Engineer: The target is a DUF2442 domain-containing protein from Chromatiaceae, possibly just one domain: MDWDVKEAHVLEHGCIYVKFADGLEGKVRFQPTAYRGVFAKLRDPAEFNKLMVNGYFVTWPGELDLAPDAMHEQIEQSGEWIIH

The starting antibody Fv is: VH: EVQLQESGPSLVKPSQTLSLTCSVTGDFSRAPRLSWIRKFPGNKLEYMGYINSRGNTHYHPSLKSRISITRDTSKNQYYLQLNSVTTEDTATYYCASRGLSVWGAGTTVTVSS VL: DIVLTQSPATLSVTPGDSVSLSCRASQSISNNLHWYQQKSHESPRLLIKYASETLSGIPSRFSGSGSGTDFTLSINSVETEDFGMYFCQQRLISLRTFGGGTKLEIK

In silico complex, binder last:
């Protein structure tokens, strides 16, 4: 049960492909209403496209990291993690 | 099944390093991620960080400059180091695993002169 | 930071009462909210995952509801063993945060 992210990249504004070290893969999808608070800067596609993998989790500049365990659990259940 | 127990000093002086051990008994392979959490006087909980099954760590940003989480798989032990402590680091420290569904009993550390 | 505000800070009840504990997030966290119970001299215990997901070994009198920013933990017919602290926790971002807690005490 390893939540390390091996690969991730932006598919389109608001949608990310993710592959974990254990082979699980899926998507993270931001609904338009999600761009508030800590995610506000991601409303700008240019900022969203700065997605990085820090060897084991996805991140954006400013130490904005998605919880890899929550991501893995949601993708395992339904193929995607929808953030509202 | 897995069981967790924290150990270490109950009193540490300011500016010193706090060092704690989490000992794992039972099926060590069922503790793939080990987290440290602390509870301050006044019942405030803070998630400090974790180490995963590959040895990769993730720390609370406010602690990144002072914290280290390590492990020794041959001893079934995980370690917390917190450098340059102040009285504000006085807390009960817990280790937890399995998505925080399994917790140790906690160990109270007082930082005082 | 995602701030979780729990209310009330203290809730005094008689065994047999049904109660609701509130947790409000500073921004939407969808269903990424867990509830924990901590009795005196014990470590926290996970009660509810993902706002409403029940767990084996947890009495059915505990239930959770809500999504987005407003979440509720309900205890139907409080028992004497239920007194203690209750915490919510967000699990949307790696910087996990806990609410300040609600103390459930005997009236």
């Amino acid at each position: 049960m390893d939540w390390d992210v091996k690969e991730a990249h932006v598919l389109e504004h608001g949608c990310i492909y993710v592959k974990f070290a254990d082979g699980l893969e899926g998507k993270v999808r931001f609904q338009p209403t999600a761009y508030r608070g800590v995610f506000a800067k991601l409303r700008d596609p240019a900022e969203f496209n700065k997605l990085m993998v820090n060897g084991y989790f996805v991140t954006w500049p400013g130490e904005l990291d998605l919880a890899p365990d929550a991501m893995h659990e949601q993708i395992e259940q339904s193929g995607e993690w929808i953030i509202h | 099944e897995v069981q967790l127990q924290e150990s270490g000093p109950s009193l540490v002086k300011p500016s010193q390093t706090l060092s704690l051990t989490c000992s794992v008994t039972g099926d060590f392979s069922r503790a793939p991620r080990l987290s440290w959490i602390r509870k301050f006087p006044g019942n405030k909980l803070e998630y400090m960080g974790y180490i995963n099954s590959r040895g990769n760590t993730h720390y609370h940003p406010s602690l990144k400059s002072r914290i280290s989480i390590t492990r020794d798989t041959s001893k079934n032990q995980y370690y917390l180091q917190l450098n340059s402590v102040t009285t504000e680091d006085t807390a009960t420290y817990y280790c937890a695993s399995r998505g925080l569904s399994v917790w140790g009993a906690g160990t109270t550390v007082t930082v005082s002169s | 930071d995602i701030v979780l505000t729990q209310s009330p800070a203290t809730l005094s009840v008689t065994p047999g009462d049904s109660v609701s504990l509130s947790c409000r997030a500073s921004q939407s966290i969808s269903n990424n909210l867990h509830w924990y119970q901590q009795k005196s001299h014990e470590s926290p215990r996970l009660l509810i995952k993902y706002a409403s997901e029940t767990l084996s070994g947890i009495p059915s009198r505990f239930s959770g509801s809500g999504s987005g920013t407003d979440f509720t933990l309900s205890i139907n017919s409080v028992e004497t063993e239920d007194f203690g602290m209750y915490f919510c926790q967000q699990r949307l971002i790696s910087l996990r945060t806990f609410g300040g807690g609600t103390k459930l005490e005997i009236k």

Where do they meet?

Analyst: Light CDR3 lies along target Asp65 to Asp69, beside Phe39 and Trp81. Light CDR1 reaches the target's Arg36 to Val38 loop, and light CDR2 its helical Glu73. Heavy CDR2 faces target Asp4, Tyr56 and Phe57. Numbering is sequential along each chain. All structures and outcomes here come from prediction, with no binding measured.

Engineer: Is light Ser94Val a stronger binder than the starting design?

Analyst: No, it is predicted to be equivalent. This CDR3 replacement keeps the backbone hydrogen bond with target Asp65 and trades one to Leu66 for contact with Phe57, apparently an even exchange.

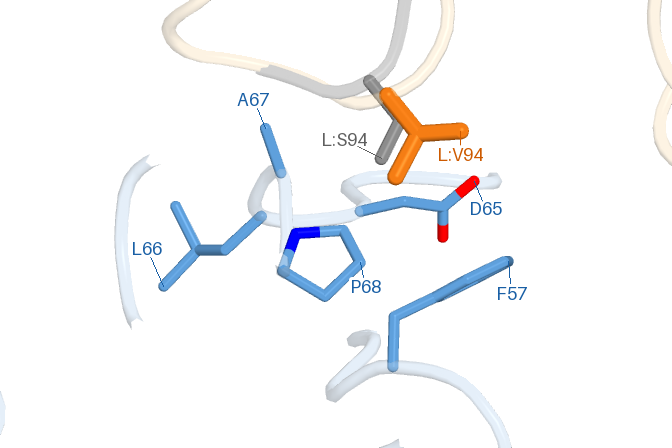
Light Ser94Val near target Phe57, Asp65 and Leu66, with the old side chain gray, the new orange and the target blue. Here and below, any dashes link polar atoms that lie close in one sampled model; the text goes by what most predictions agree on, which may be fewer bonds.

Engineer: Is heavy Asn52Lys favourable or unfavourable?

Analyst: Unfavourable, as modelled. This CDR2 asparagine hydrogen-bonds to target Asp4. Lysine offers a complementary charge but may be too long; without a reliable pose, that is conjecture.

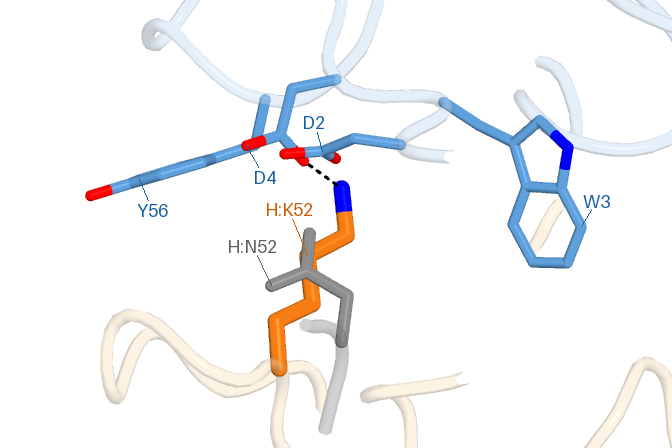
Heavy Asn52Lys near target Asp4 and Tyr56.

Engineer: Light Arg96Tyr and the running best bind about equally. True or false?

Analyst: False; the variant is predicted to bind better. The CDR3 salt bridge to target Asp69 becomes a hydrogen bond, and the ring rests against Ala67 and Asp69. That added packing may outweigh the lost charge. This becomes the running best.

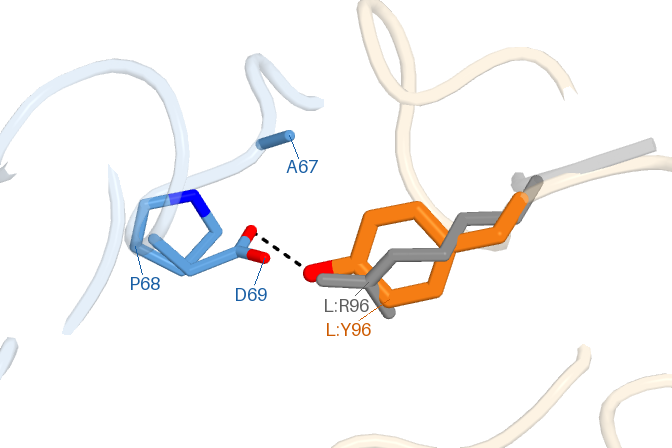
Light Arg96Tyr near target Ala67 and Asp69.

Engineer: Does heavy Asn56Tyr with light Ser94Thr affect binding?

Analyst: Not appreciably, in the prediction. The heavy tyrosine gives up a hydrogen bond to target Asp4 and spreads across Gly55 to Phe57. The light threonine adds contact with target Asp65 and Ala67. Neither is kept.

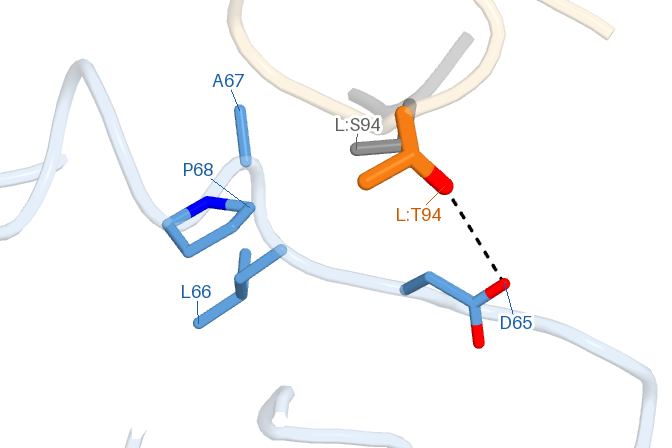
Light Ser94Thr near target Asp65 and Ala67.

Engineer: I'm thinking about heavy Ser53Leu with heavy His58Tyr. Worth it?

Analyst: Not for binding; no change is expected. In CDR2, the serine only grazes the target's N-terminus and leucine finds no lasting partner. The tyrosine loses histidine's packing and its hydrogen bond to target Asp65, at no evident net cost.

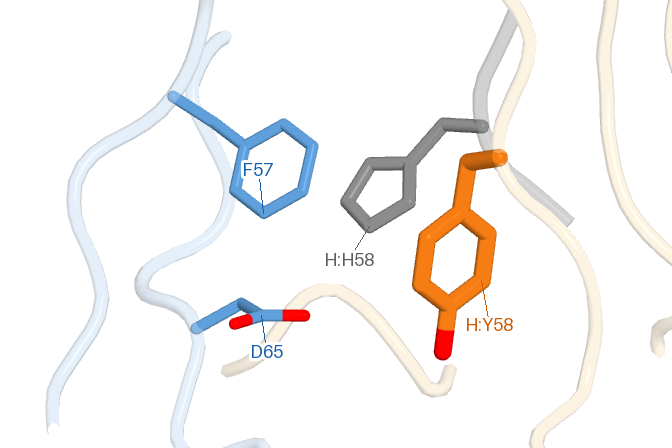
Heavy His58Tyr near target Phe57 and Asp65.

Engineer: Does light Leu92Met with light Ile93Tyr bind more strongly than the running best?

Analyst: No, far more weakly by prediction, with no dependable pose. The original pair covers target Val38, Phe39, Trp81 and Ile83. This hydrophobic patch may demand particular shapes, though either replacement could be responsible.

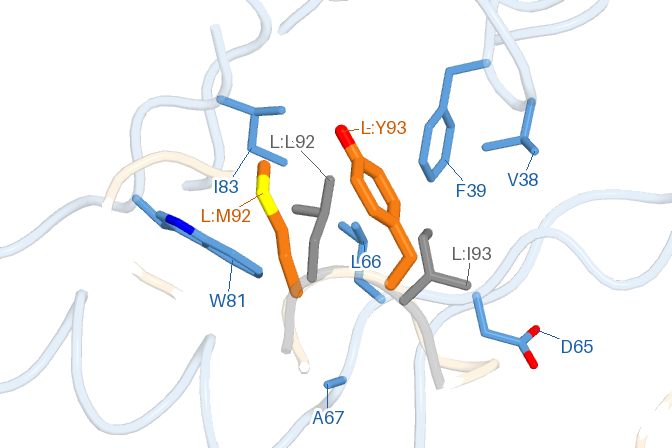
Light Leu92Met and Ile93Tyr near target Val38, Phe39 and Trp81.

Engineer: Would light Arg91Asn be favourable or unfavourable?

Analyst: Favourable, the prediction says, and it is carried forward. Another CDR3 salt bridge to target Asp69 becomes a hydrogen bond, while light Asn32 regains contact with target Trp81. A compact polar group may fit here more easily, although some contacts elsewhere are lost.

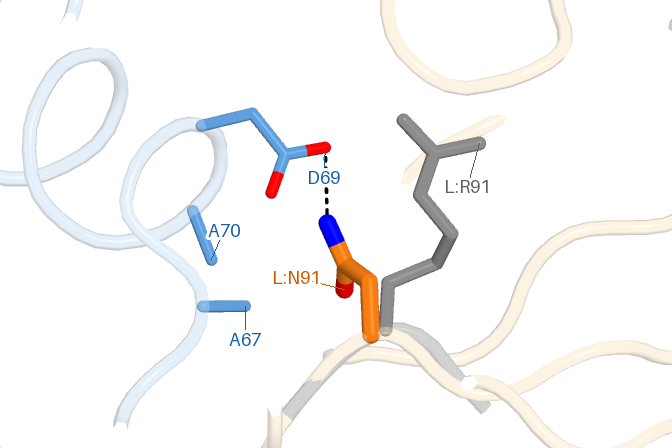
Light Arg91Asn near target Asp69.

Engineer: True or false: heavy Tyr50Ala with heavy His58Tyr leaves binding about equal.

Analyst: False; computed binding improves, and both join the running best. Heavy position 50 hardly reaches the target either way, while heavy 58 switches from target Asp65 to Phe57. Since His58Tyr brings no gain alongside Ser53Leu, alanine may be making room for the ring, but neither is tested alone.

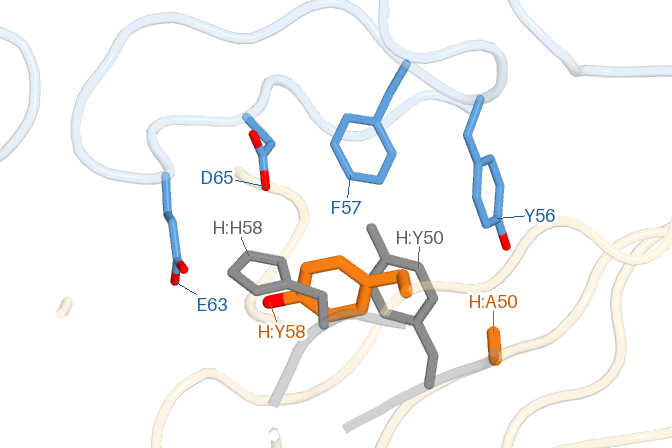
Heavy His58Tyr and Tyr50Ala near target Tyr56, Phe57 and Asp65.

Engineer: Tell me whether light Gln27Tyr affects binding.

Analyst: It seems to: predicted binding weakens sharply. Both side chains touch target Gly37, but only the CDR1 glutamine hydrogen-bonds to the backbone of Val38. That bond probably matters, and a new one from light Ser28 to target Arg36 doesn't compensate.

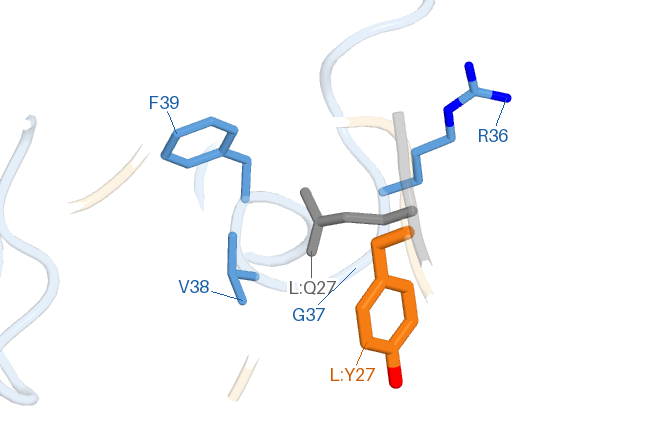
Light Gln27Tyr near target Arg36, Gly37 and Val38.

Engineer: Is light Tyr50Leu with light Ile93Asp worth it?

Analyst: Probably not; a large fall in binding is predicted, and the pose is uncertain. Leucine cannot replace the tyrosine's hydrogen bond to target Glu73, and aspartate brings charge where isoleucine meets target Val38 and Phe39. Either could hurt.

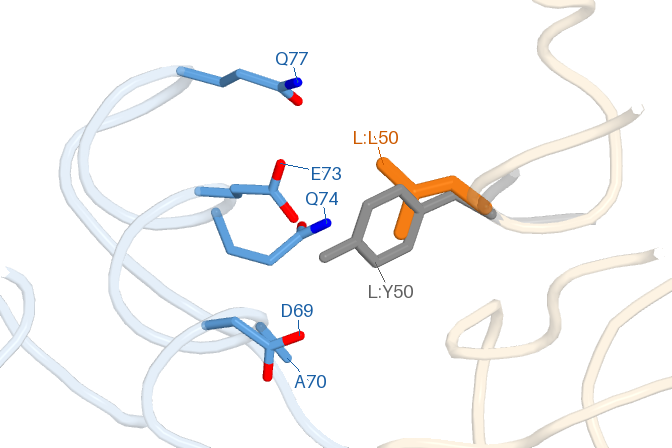
Light Tyr50Leu, overlaid on the running best's pose, near target Glu73 and Gln77.

Engineer: Is heavy Arg33Leu with light Tyr96Lys stronger than the running best?

Analyst: No, it is modelled as weaker. The heavy CDR1 leucine keeps arginine's contact with target Tyr56, while lysine turns the hydrogen bond to target Asp69 into a salt bridge. I suspect the missing ring, given light Arg96Tyr's result, but this step doesn't isolate it.

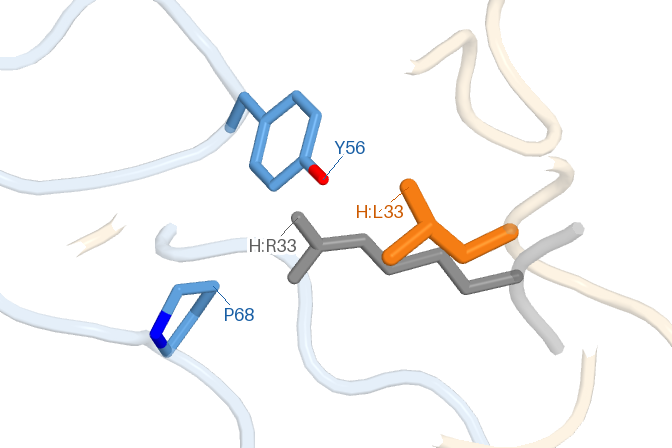
Heavy Arg33Leu near target Tyr56 and Pro68.

Engineer: Is heavy Arg33Val on its own favourable or unfavourable?

Analyst: Neither; the prediction looks neutral. Valine still touches target Tyr56 and adds Trp3, suggesting the positive charge is dispensable here. The running best stands.

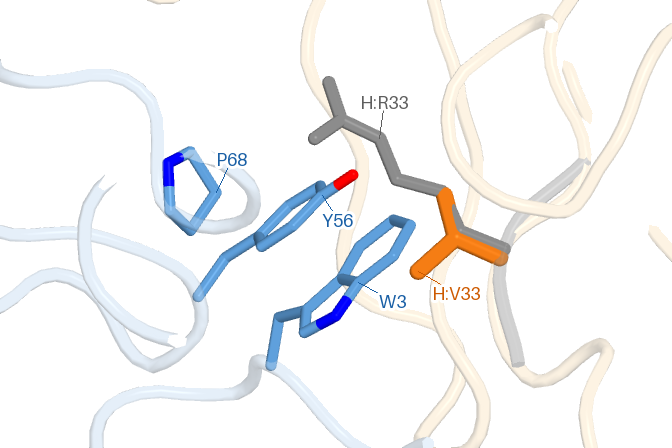
Heavy Arg33Val near target Trp3 and Tyr56.

Engineer: Light Ile93Leu with light Ser94Thr binds about as well as the running best. True or false?

Analyst: False; better binding is expected, so both are kept. Leucine still covers target Val38 and Phe39. Threonine preserves the hydrogen bonds to target Asp65 and Leu66 and adds Phe57 contact. A closer fit is plausible, but Ser94Thr's earlier pairing is neutral, so the credit stays with the pair.

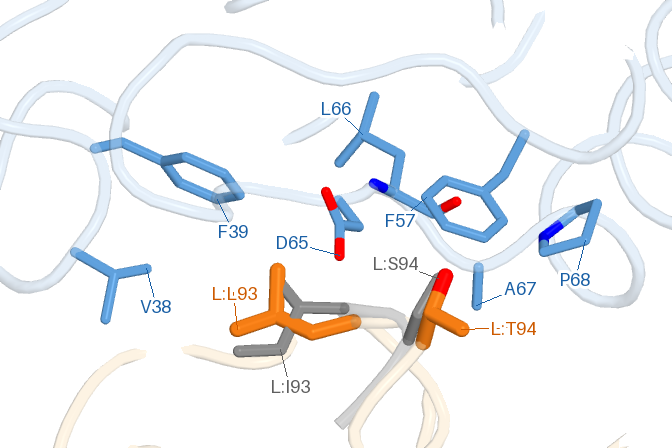
Light Ile93Leu and Ser94Thr near target Val38, Phe39, Phe57 and Asp65.

Engineer: Does heavy Arg54Ala change binding?

Analyst: It doesn't appear to in the model, and it isn't adopted. This CDR2 arginine forms salt bridges in the starting design, but now only brushes target Asp4 and Ala21, so there seems little to lose.

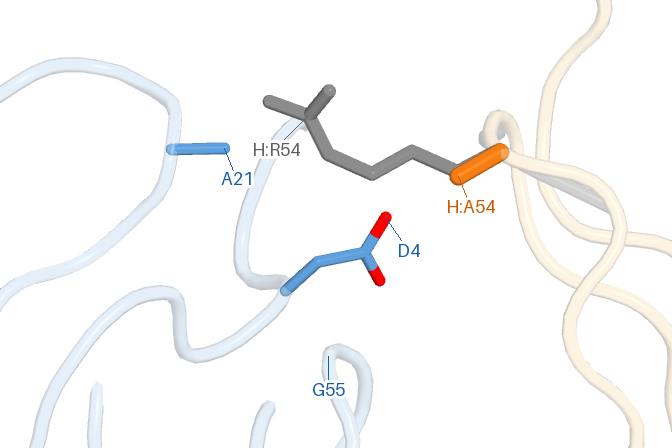
Heavy Arg54Ala near target Asp4 and Ala21.

Engineer: How about heavy Asn56Tyr with light Leu93Phe? Worth it?

Analyst: Probably not; predicted binding drops steeply. Both keep their old partners, with tyrosine adding target Gly55 and phenylalanine adding target Leu64, so these contacts don't explain it. Asn56Tyr is tolerated in its earlier pairing, which casts suspicion on bulk at light 93.

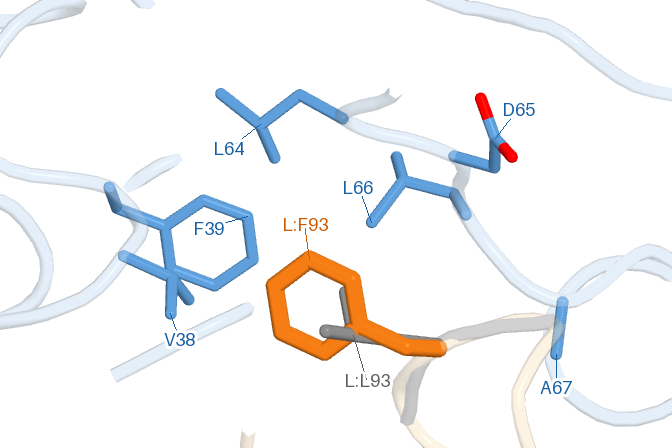
Light Leu93Phe near target Val38, Phe39 and Leu64.

Engineer: Is heavy Arg33Ile a stronger binder than the running best?

Analyst: No, the two are computed to be equivalent. Isoleucine loses a hydrogen bond to target Tyr56 but stays against its ring and reaches Trp3, much like valine. The arginine stays.

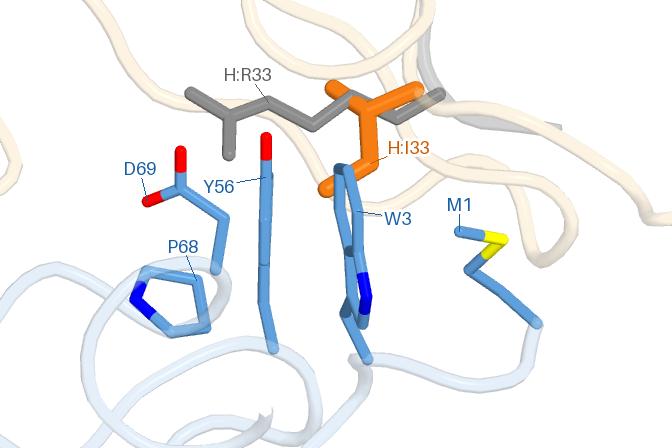
Heavy Arg33Ile near target Trp3 and Tyr56.

Engineer: Which design is best overall?

Analyst: The one with heavy Tyr50Ala and His58Tyr plus light Arg91Asn, Ile93Leu, Ser94Thr and Arg96Tyr. It is predicted to bind far better than the start, with a confidently modelled interface: VH: EVQLQESGPSLVKPSQTLSLTCSVTGDFSRAPRLSWIRKFPGNKLEYMGAINSRGNTYYHPSLKSRISITRDTSKNQYYLQLNSVTTEDTATYYCASRGLSVWGAGTTVTVSS VL: DIVLTQSPATLSVTPGDSVSLSCRASQSISNNLHWYQQKSHESPRLLIKYASETLSGIPSRFSGSGSGTDFTLSINSVETEDFGMYFCQQNLLTLYTFGGGTKLEIK

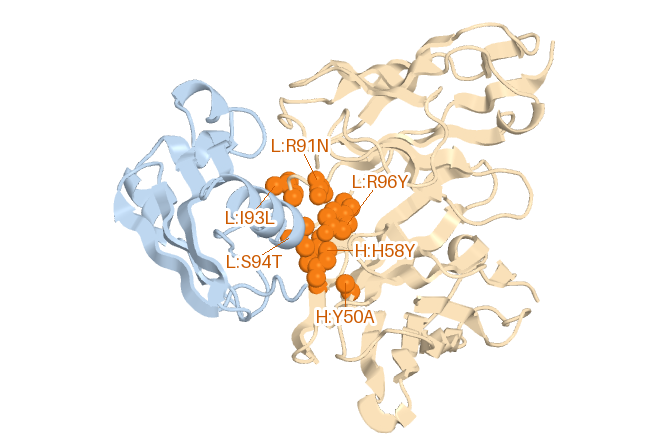
The final complex, target pale blue and binder pale orange, with changed side chains as orange spheres.

Engineer: So what does this target want from a binder?

Analyst: The predictions favour an interface centred on light CDR3. Target Asp69 prefers neutral hydrogen-bond donors, light Asn91 and Tyr96, to arginines. Light Leu92 and Leu93 supply aliphatic cover for target Val38, Phe39 and Trp81, while light Thr94 bonds to the Asp65 and Leu66 backbone.

Around that core, they favour light Gln27 for the target's Val38 backbone and heavy Asn52 for target Asp4. The best design also keeps light Tyr50 on target Glu73 and pairs a small heavy 50 with an aromatic heavy 58 against target Phe57. Heavy 33 tolerates valine or isoleucine, and heavy 54 alanine.

The predictions argue against tyrosine at light 27, lysine at heavy 52 and, on paired evidence only, aromatic or acidic residues at light 93. Adding positive charge simply because the target is acidic finds no support here.